Q: The target is a TlpA family protein disulfide reductase from a Chloroflexota bacterium. Its sequence is: MTGRGPRSTLGRAALLGLLLALAGCTLQPDVSQAVPNGRVGTAAPALSAETLEGTILTIDFHQGKSVLVFWAAWCGPCRKEQPGLNTLAARYAPRGVGFYGIDMLDHDRALARAFVQEFKVSYPSLYDPSGRVAAAYEVDAPPSFVLVDQRGIVVGRYPGEASSAQLERLINQKLAISSDAASASP

The starting design is a 68-residue minibinder: SAEKAFRIRRLLEALEDAKREQKQRLADFRARNGGDPNSPADKALQRMIAEELRDMREYVQRHIREIL

Backbone model:
Amino acid sequence: MTGRGPRSTLGRAALLGLLLALAGCTLQPDVSQAVPNGRVGTAAPALSAETLEGTILTIDFHQGKSVLVFWAAWCGPCRKEQPGLNTLAARYAPRGVGFYGIDMLDHDRALARAFVQEFKVSYPSLYDPSGRVAAAYEVDAPPSFVLVDQRGIVVGRYPGEASSAQLERLINQKLAISSDAASASP
Amino acid sequence: SAEKAFRIRRLLEALEDAKREQKQRLADFRARNGGDPNSPADKALQRMIAEELRDMREYVQRHIREIL
Repeated sequence: MTGRGPRSTLGRAALLGLLLALAGCTLQPDVSQAVPNGRVGTAAPALSAETLEGTILTIDFHQGKSVLVFWAAWCGPCRKEQPGLNTLAARYAPRGVGFYGIDMLDHDRALARAFVQEFKVSYPSLYDPSGRVAAAYEVDAPPSFVLVDQRGIVVGRYPGEASSAQLERLINQKLAISSDAASASP
Repeated sequence: SAEKAFRIRRLLEALEDAKREQKQRLADFRARNGGDPNSPADKALQRMIAEELRDMREYVQRHIREIL
């Protein structure tokens, strides 16, 4: 089961790099794969599922701005990013931004709970072992981030690993949060 | 297309990440528990890892097929 990389082995990384250079090196392609919920500017799919603890959580997007964090216990970049995500979640909570995890493609719930305990994840996570929630949000693989505003509209997406600074900029820009005005909110 | 190539790369990287983490998980377990690969607990972990990696591979293969 190991060594199942791309078929050809010769200089594939270099060749693949050359091909991908035409697509740009910074960002993922647009979100045109699946409609209606993958596109920025469309309604976020309804989100109600079992948490890792076994209770049902329904996210009402109209109650606040939301950052959806798609992760998995086996995801190395997710493990590296988690301390920064805890910090951002704490910083943005008083500014009306809720963080919610979607634990995708983890068939061992105990392993996912161990991740939450090890990294002291401060926000709840929905259990998505089959990847059905991820598919509805057009997320192929963790880590990925989806931002939803108070209208229930997807306003931002970031497929792949994001630094705390990159994610913070995305939150401020797409969820319309300024350092001064947001903190002065009535 | 470039979008298809990106999506396939993400899926393949996810599979490699899963393999690497499960290898580390087994190594960490053995470091804590004496390293006997034939103990019942070690065998149970090996079985769970094999099942998870099998499921992940099937997911990746299915989604690559759908992208192409």

Where does it sit?

A: Its two helices lie against a site made largely of loops, including target Trp74, Leu105 to Asp108, and Asp140 to Pro143. All structures and effects on binding described here are computed predictions, not laboratory measurements.

Q: What does Tyr59Lys do in the binder's second helix?

A: It is predicted to be very harmful. Tyr59 rests against target Leu105 and hydrogen-bonds to the backbone of Asp140. With lysine, the binder has no reliable placement, suggesting that a flexible, charged chain cannot stand in for the ring and its hydroxyl.

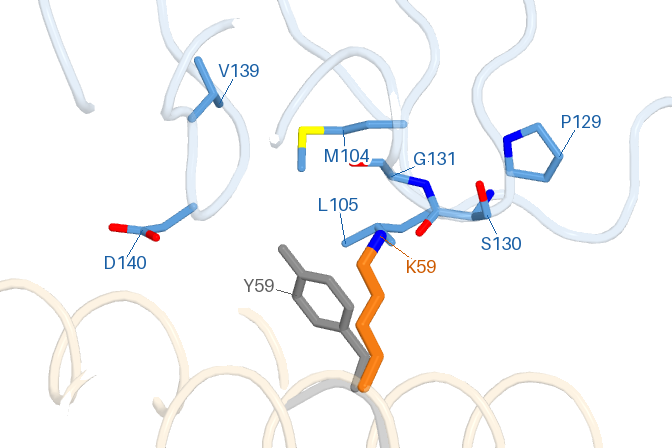
Tyr59Lys near target Leu105 and Asp140, with the old side chain gray, the new one orange and target residues blue. In every panel, a dashed line is a polar contact in that particular model; only those that persist from model to model count as bonds in the text.

Q: And Gln61Arg, on the same helix?

A: This replacement is predicted to be harmless, with no real gain, so the baseline stays. Neither side chain keeps a consistent contact with the target.

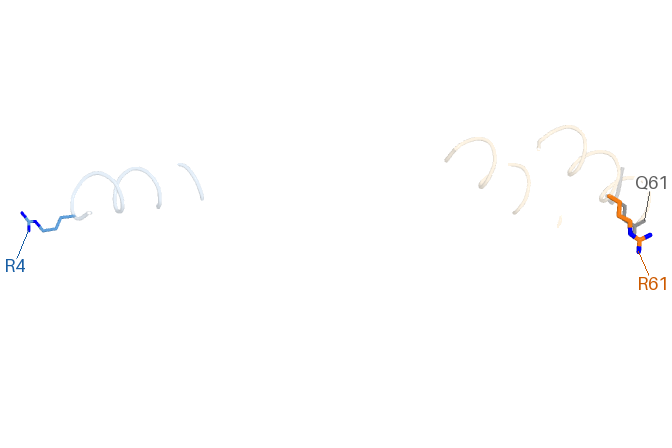
Gln61Arg, shown with target Arg4.

Q: What about Arg7Val with Glu21Lys, in the first helix?

A: The pair is predicted to be severely harmful. In the baseline, Arg7 forms a salt bridge with target Asp140, and Glu21 lies against Trp74. The variant cannot be placed with confidence, and either replacement could be responsible.

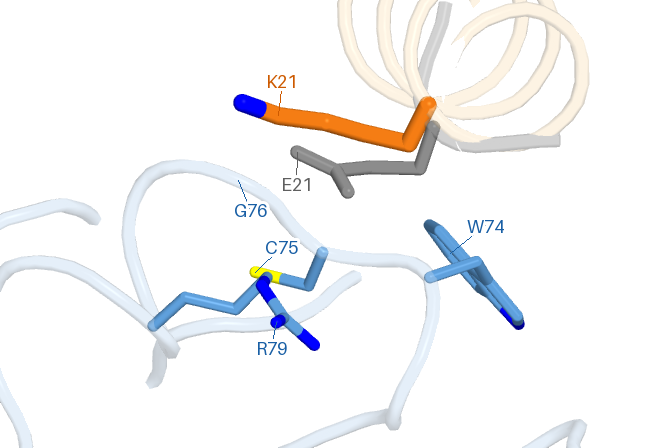
Glu21Lys near target Trp74 and Arg79.

Q: How does Asp17Tyr with Arg57Phe fare?

A: It is predicted to be very harmful too, leaving the binding arrangement uncertain. Asp17 touches target Trp74, while Arg57 has no regular partner on the target. Tyrosine may crowd the tryptophan, but the two effects cannot be separated.

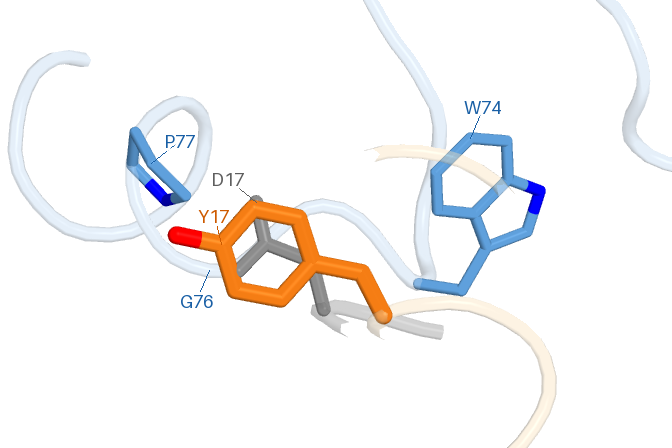
Asp17Tyr beside target Trp74, Gly76 and Pro77.

Q: What happens with Glu52Gln, in the second helix?

A: It is predicted to be helpful, and this variant becomes the baseline. Glu52 only grazes target His107 and Asp108, whereas glutamine settles against His107 and hydrogen-bonds to the backbones of Leu105 and His107. The neutral amide can donate hydrogen bonds and probably eases repulsion from Asp108.

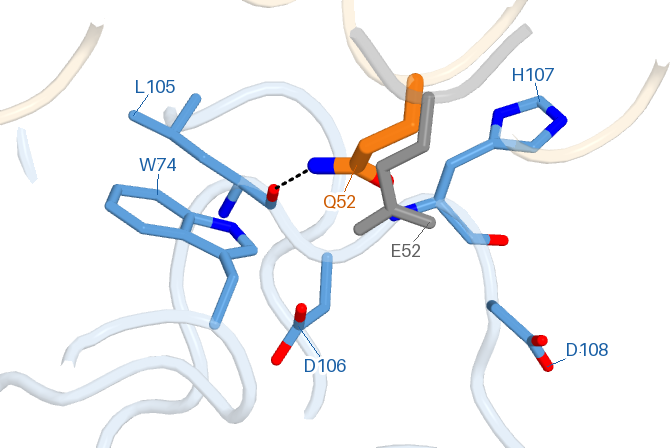
Glu52Gln beside target Leu105, His107 and Asp108.

Q: And Glu21Phe together with Met48Lys?

A: Together they are predicted to be very helpful, and both are kept. Where Glu21 meets only target Trp74, Phe21 reaches Ala73 and Leu111 too, a nonpolar patch suited to its ring. On the second helix, Lys48 turns methionine's simple contact with target Asp108 into a salt bridge. Either or both may drive the gain, which comes even though binder Gln52 loses its backbone hydrogen bonds.

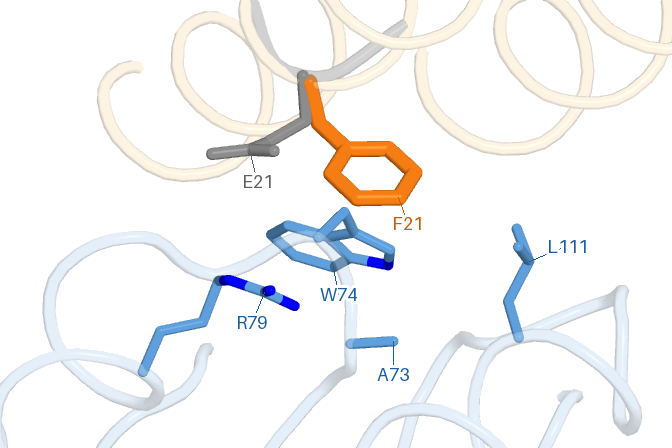
Glu21Phe among target Ala73, Trp74 and Leu111.

Q: What does Phe6Leu do, early in the first helix?

A: It is predicted to be strongly harmful. Phe6 lies against target Pro36 and Pro159, but leucine holds on to neither. Binder Arg10 also loses its packing against Ala141 and its hydrogen bond to the Pro142 backbone. Aromatic rings stack well on prolines, which may steady this end of the helix.

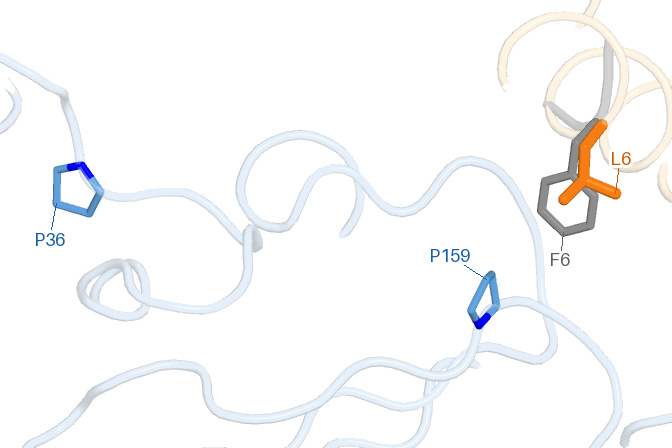
Phe6Leu near target Pro36 and Pro159.

Q: How about Ala18Lys, midway along that helix?

A: Lysine is predicted to be harmless here, and is not adopted. It preserves alanine's contact with target Trp74 and adds a hydrogen bond to the Leu105 backbone. The contacts do not explain why that brings no gain.

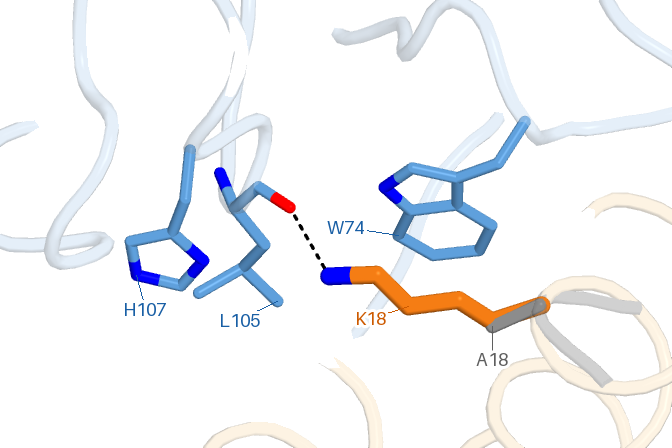
Ala18Lys beside target Trp74, Leu105 and His107.

Q: And Leu11Tyr?

A: This one is predicted to be very harmful. Both side chains touch target Asp140, but the neighbors change. Binder Arg10 now leans on Asp140 and loses its bond to the Pro142 backbone, while binder Tyr59 loses its bond to the Asp140 backbone. The larger ring seems to disturb the fit around this loop.

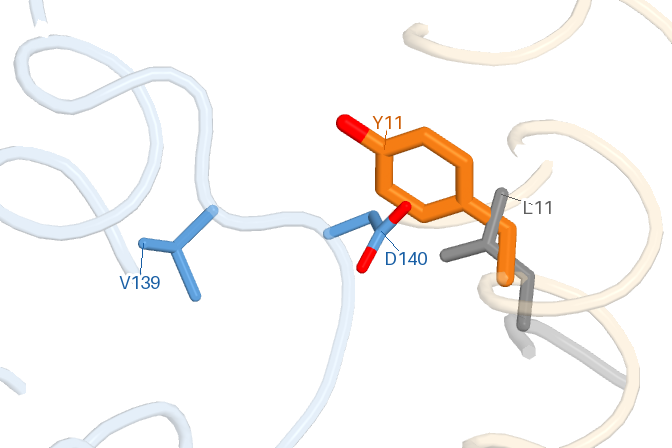
Leu11Tyr next to target Val139 and Asp140.

Q: What if Phe6Leu comes with Arg10Leu?

A: The combination is predicted to be highly harmful. Leu6 scarcely reaches target Pro159. Leu10 contacts Pro159 and Gly160, but cannot reproduce arginine's hydrogen bonds to the backbones of Ala141, Pro142 and Pro143. Since Phe6Leu is so costly alone, the share due to Arg10Leu is unclear.

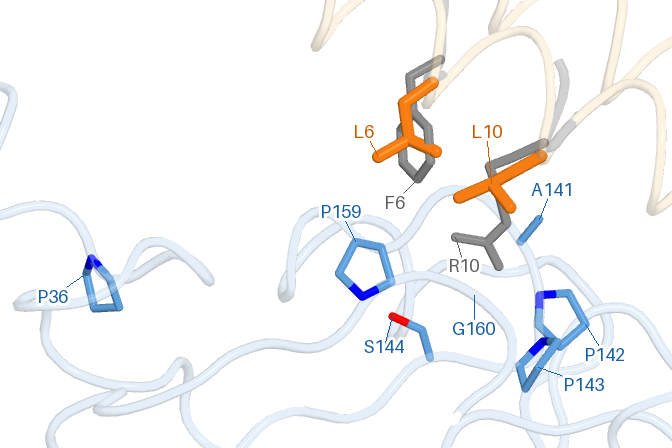
Arg10Leu and Phe6Leu near target Ala141 to Ser144 and Pro159.

Q: What comes of Gln52Glu with His63Lys?

A: They are predicted to be helpful, and both enter the baseline. Near the end of the second helix, His63 only brushes target Asp140, while Lys63 lies against it and forms a salt bridge. That plausibly outweighs returning Glu52's negative charge beside target Asp108, especially as Gln52 has already lost its hydrogen bonds. Neither replacement is tested alone on this baseline, though.

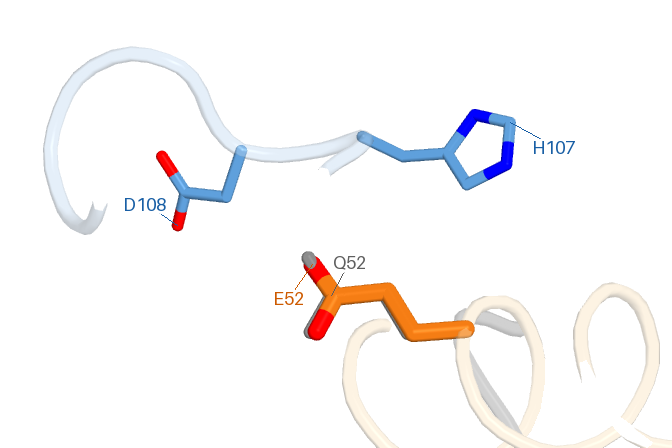
Gln52Glu near target His107 and Asp108.

Q: What about Tyr59Leu?

A: It is predicted to be harmful. Leucine still touches target Leu105 but has no hydroxyl to bond with the Asp140 backbone, and binder Lys63 loses its hold on Asp140 as well. Nonpolar contact apparently does only part of tyrosine's job.

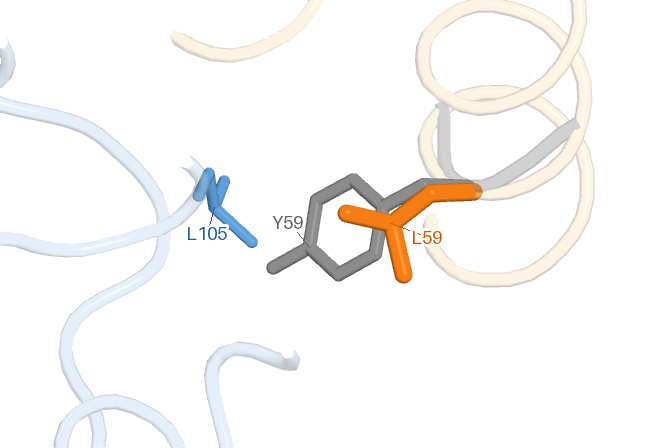
Tyr59Leu beside target Leu105.

Q: How does Ala18Val compare?

A: Valine is predicted to be harmless, leaving the baseline unchanged. It meets target Trp74 as alanine and lysine do, so this position appears tolerant.

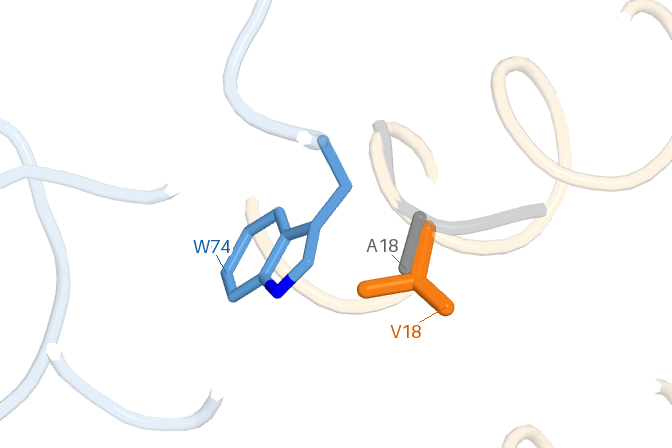
Ala18Val next to target Trp74.

Q: And Asp17Thr with Lys48Ile?

A: This variant is predicted to be harmful. Thr17 keeps the contact with target Trp74 and adds Cys75, but Ile48 no longer engages Asp108. The missing salt bridge is a likely cause, although threonine may contribute.

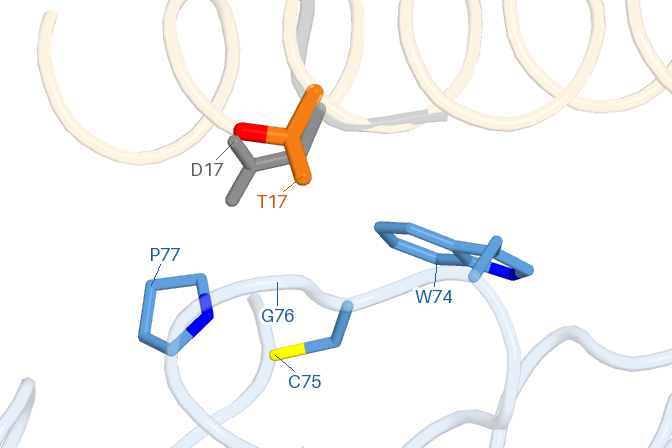
Asp17Thr beside target Trp74 and Cys75.

Q: What do Arg7Tyr and Phe21Thr do together?

A: They are predicted to be very harmful, and no dependable binding arrangement emerges. Tyrosine lacks the charge for Arg7's salt bridge to target Asp140, and threonine is probably too small to span Trp74 and Leu111 as Phe21 does. Either loss could matter.

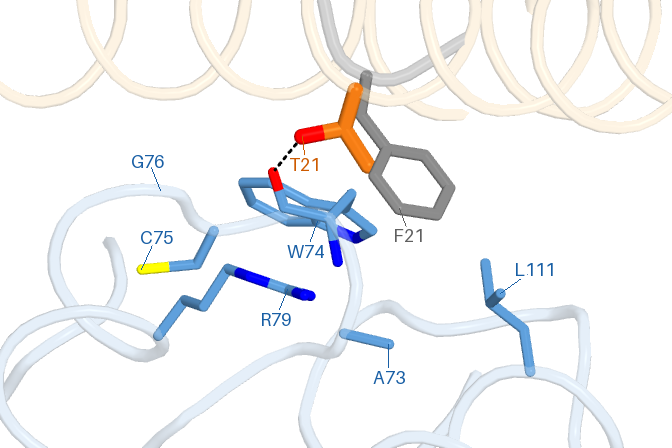
Phe21Thr near target Ala73, Trp74 and Leu111.

Q: Which design is best overall?

A: The one carrying Glu21Phe, Met48Lys and His63Lys, with position 52 back at glutamate. It is predicted to bind far better than the start, with a confidently modelled interface. Its sequence is: SAEKAFRIRRLLEALEDAKRFQKQRLADFRARNGGDPNSPADKALQRKIAEELRDMREYVQRKIREIL

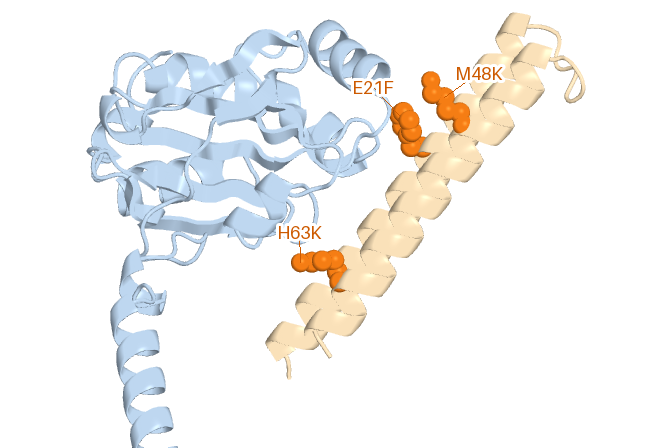
The final complex, with the target pale blue, the binder pale orange and side chains that differ from the start as orange spheres.

Q: So what does this target want from a binder?

A: The predictions favor positive side chains facing its aspartates: binder Arg7 and Lys63 at target Asp140, and binder Arg25 and Lys48 at target Asp108. Binder Arg10 adds hydrogen bonds along the backbone of target Ala141 to Pro143.

They also favor aromatic rings on the nonpolar patches: binder Phe6 on target Pro159, Phe21 on Trp74 and Leu111, and Tyr59 on Leu105, with its hydroxyl reaching the Asp140 backbone. Single replacements support Phe6 and Tyr59 directly, whereas the case for Phe21 and the charges rests on paired replacements or contacts alone.

Binder positions 18 and 61 tolerate the changes tried. The predictions argue against trading the aromatic rings for smaller or charged side chains, putting a bulky ring at position 11, or stripping away the positive charges that meet the target's aspartates.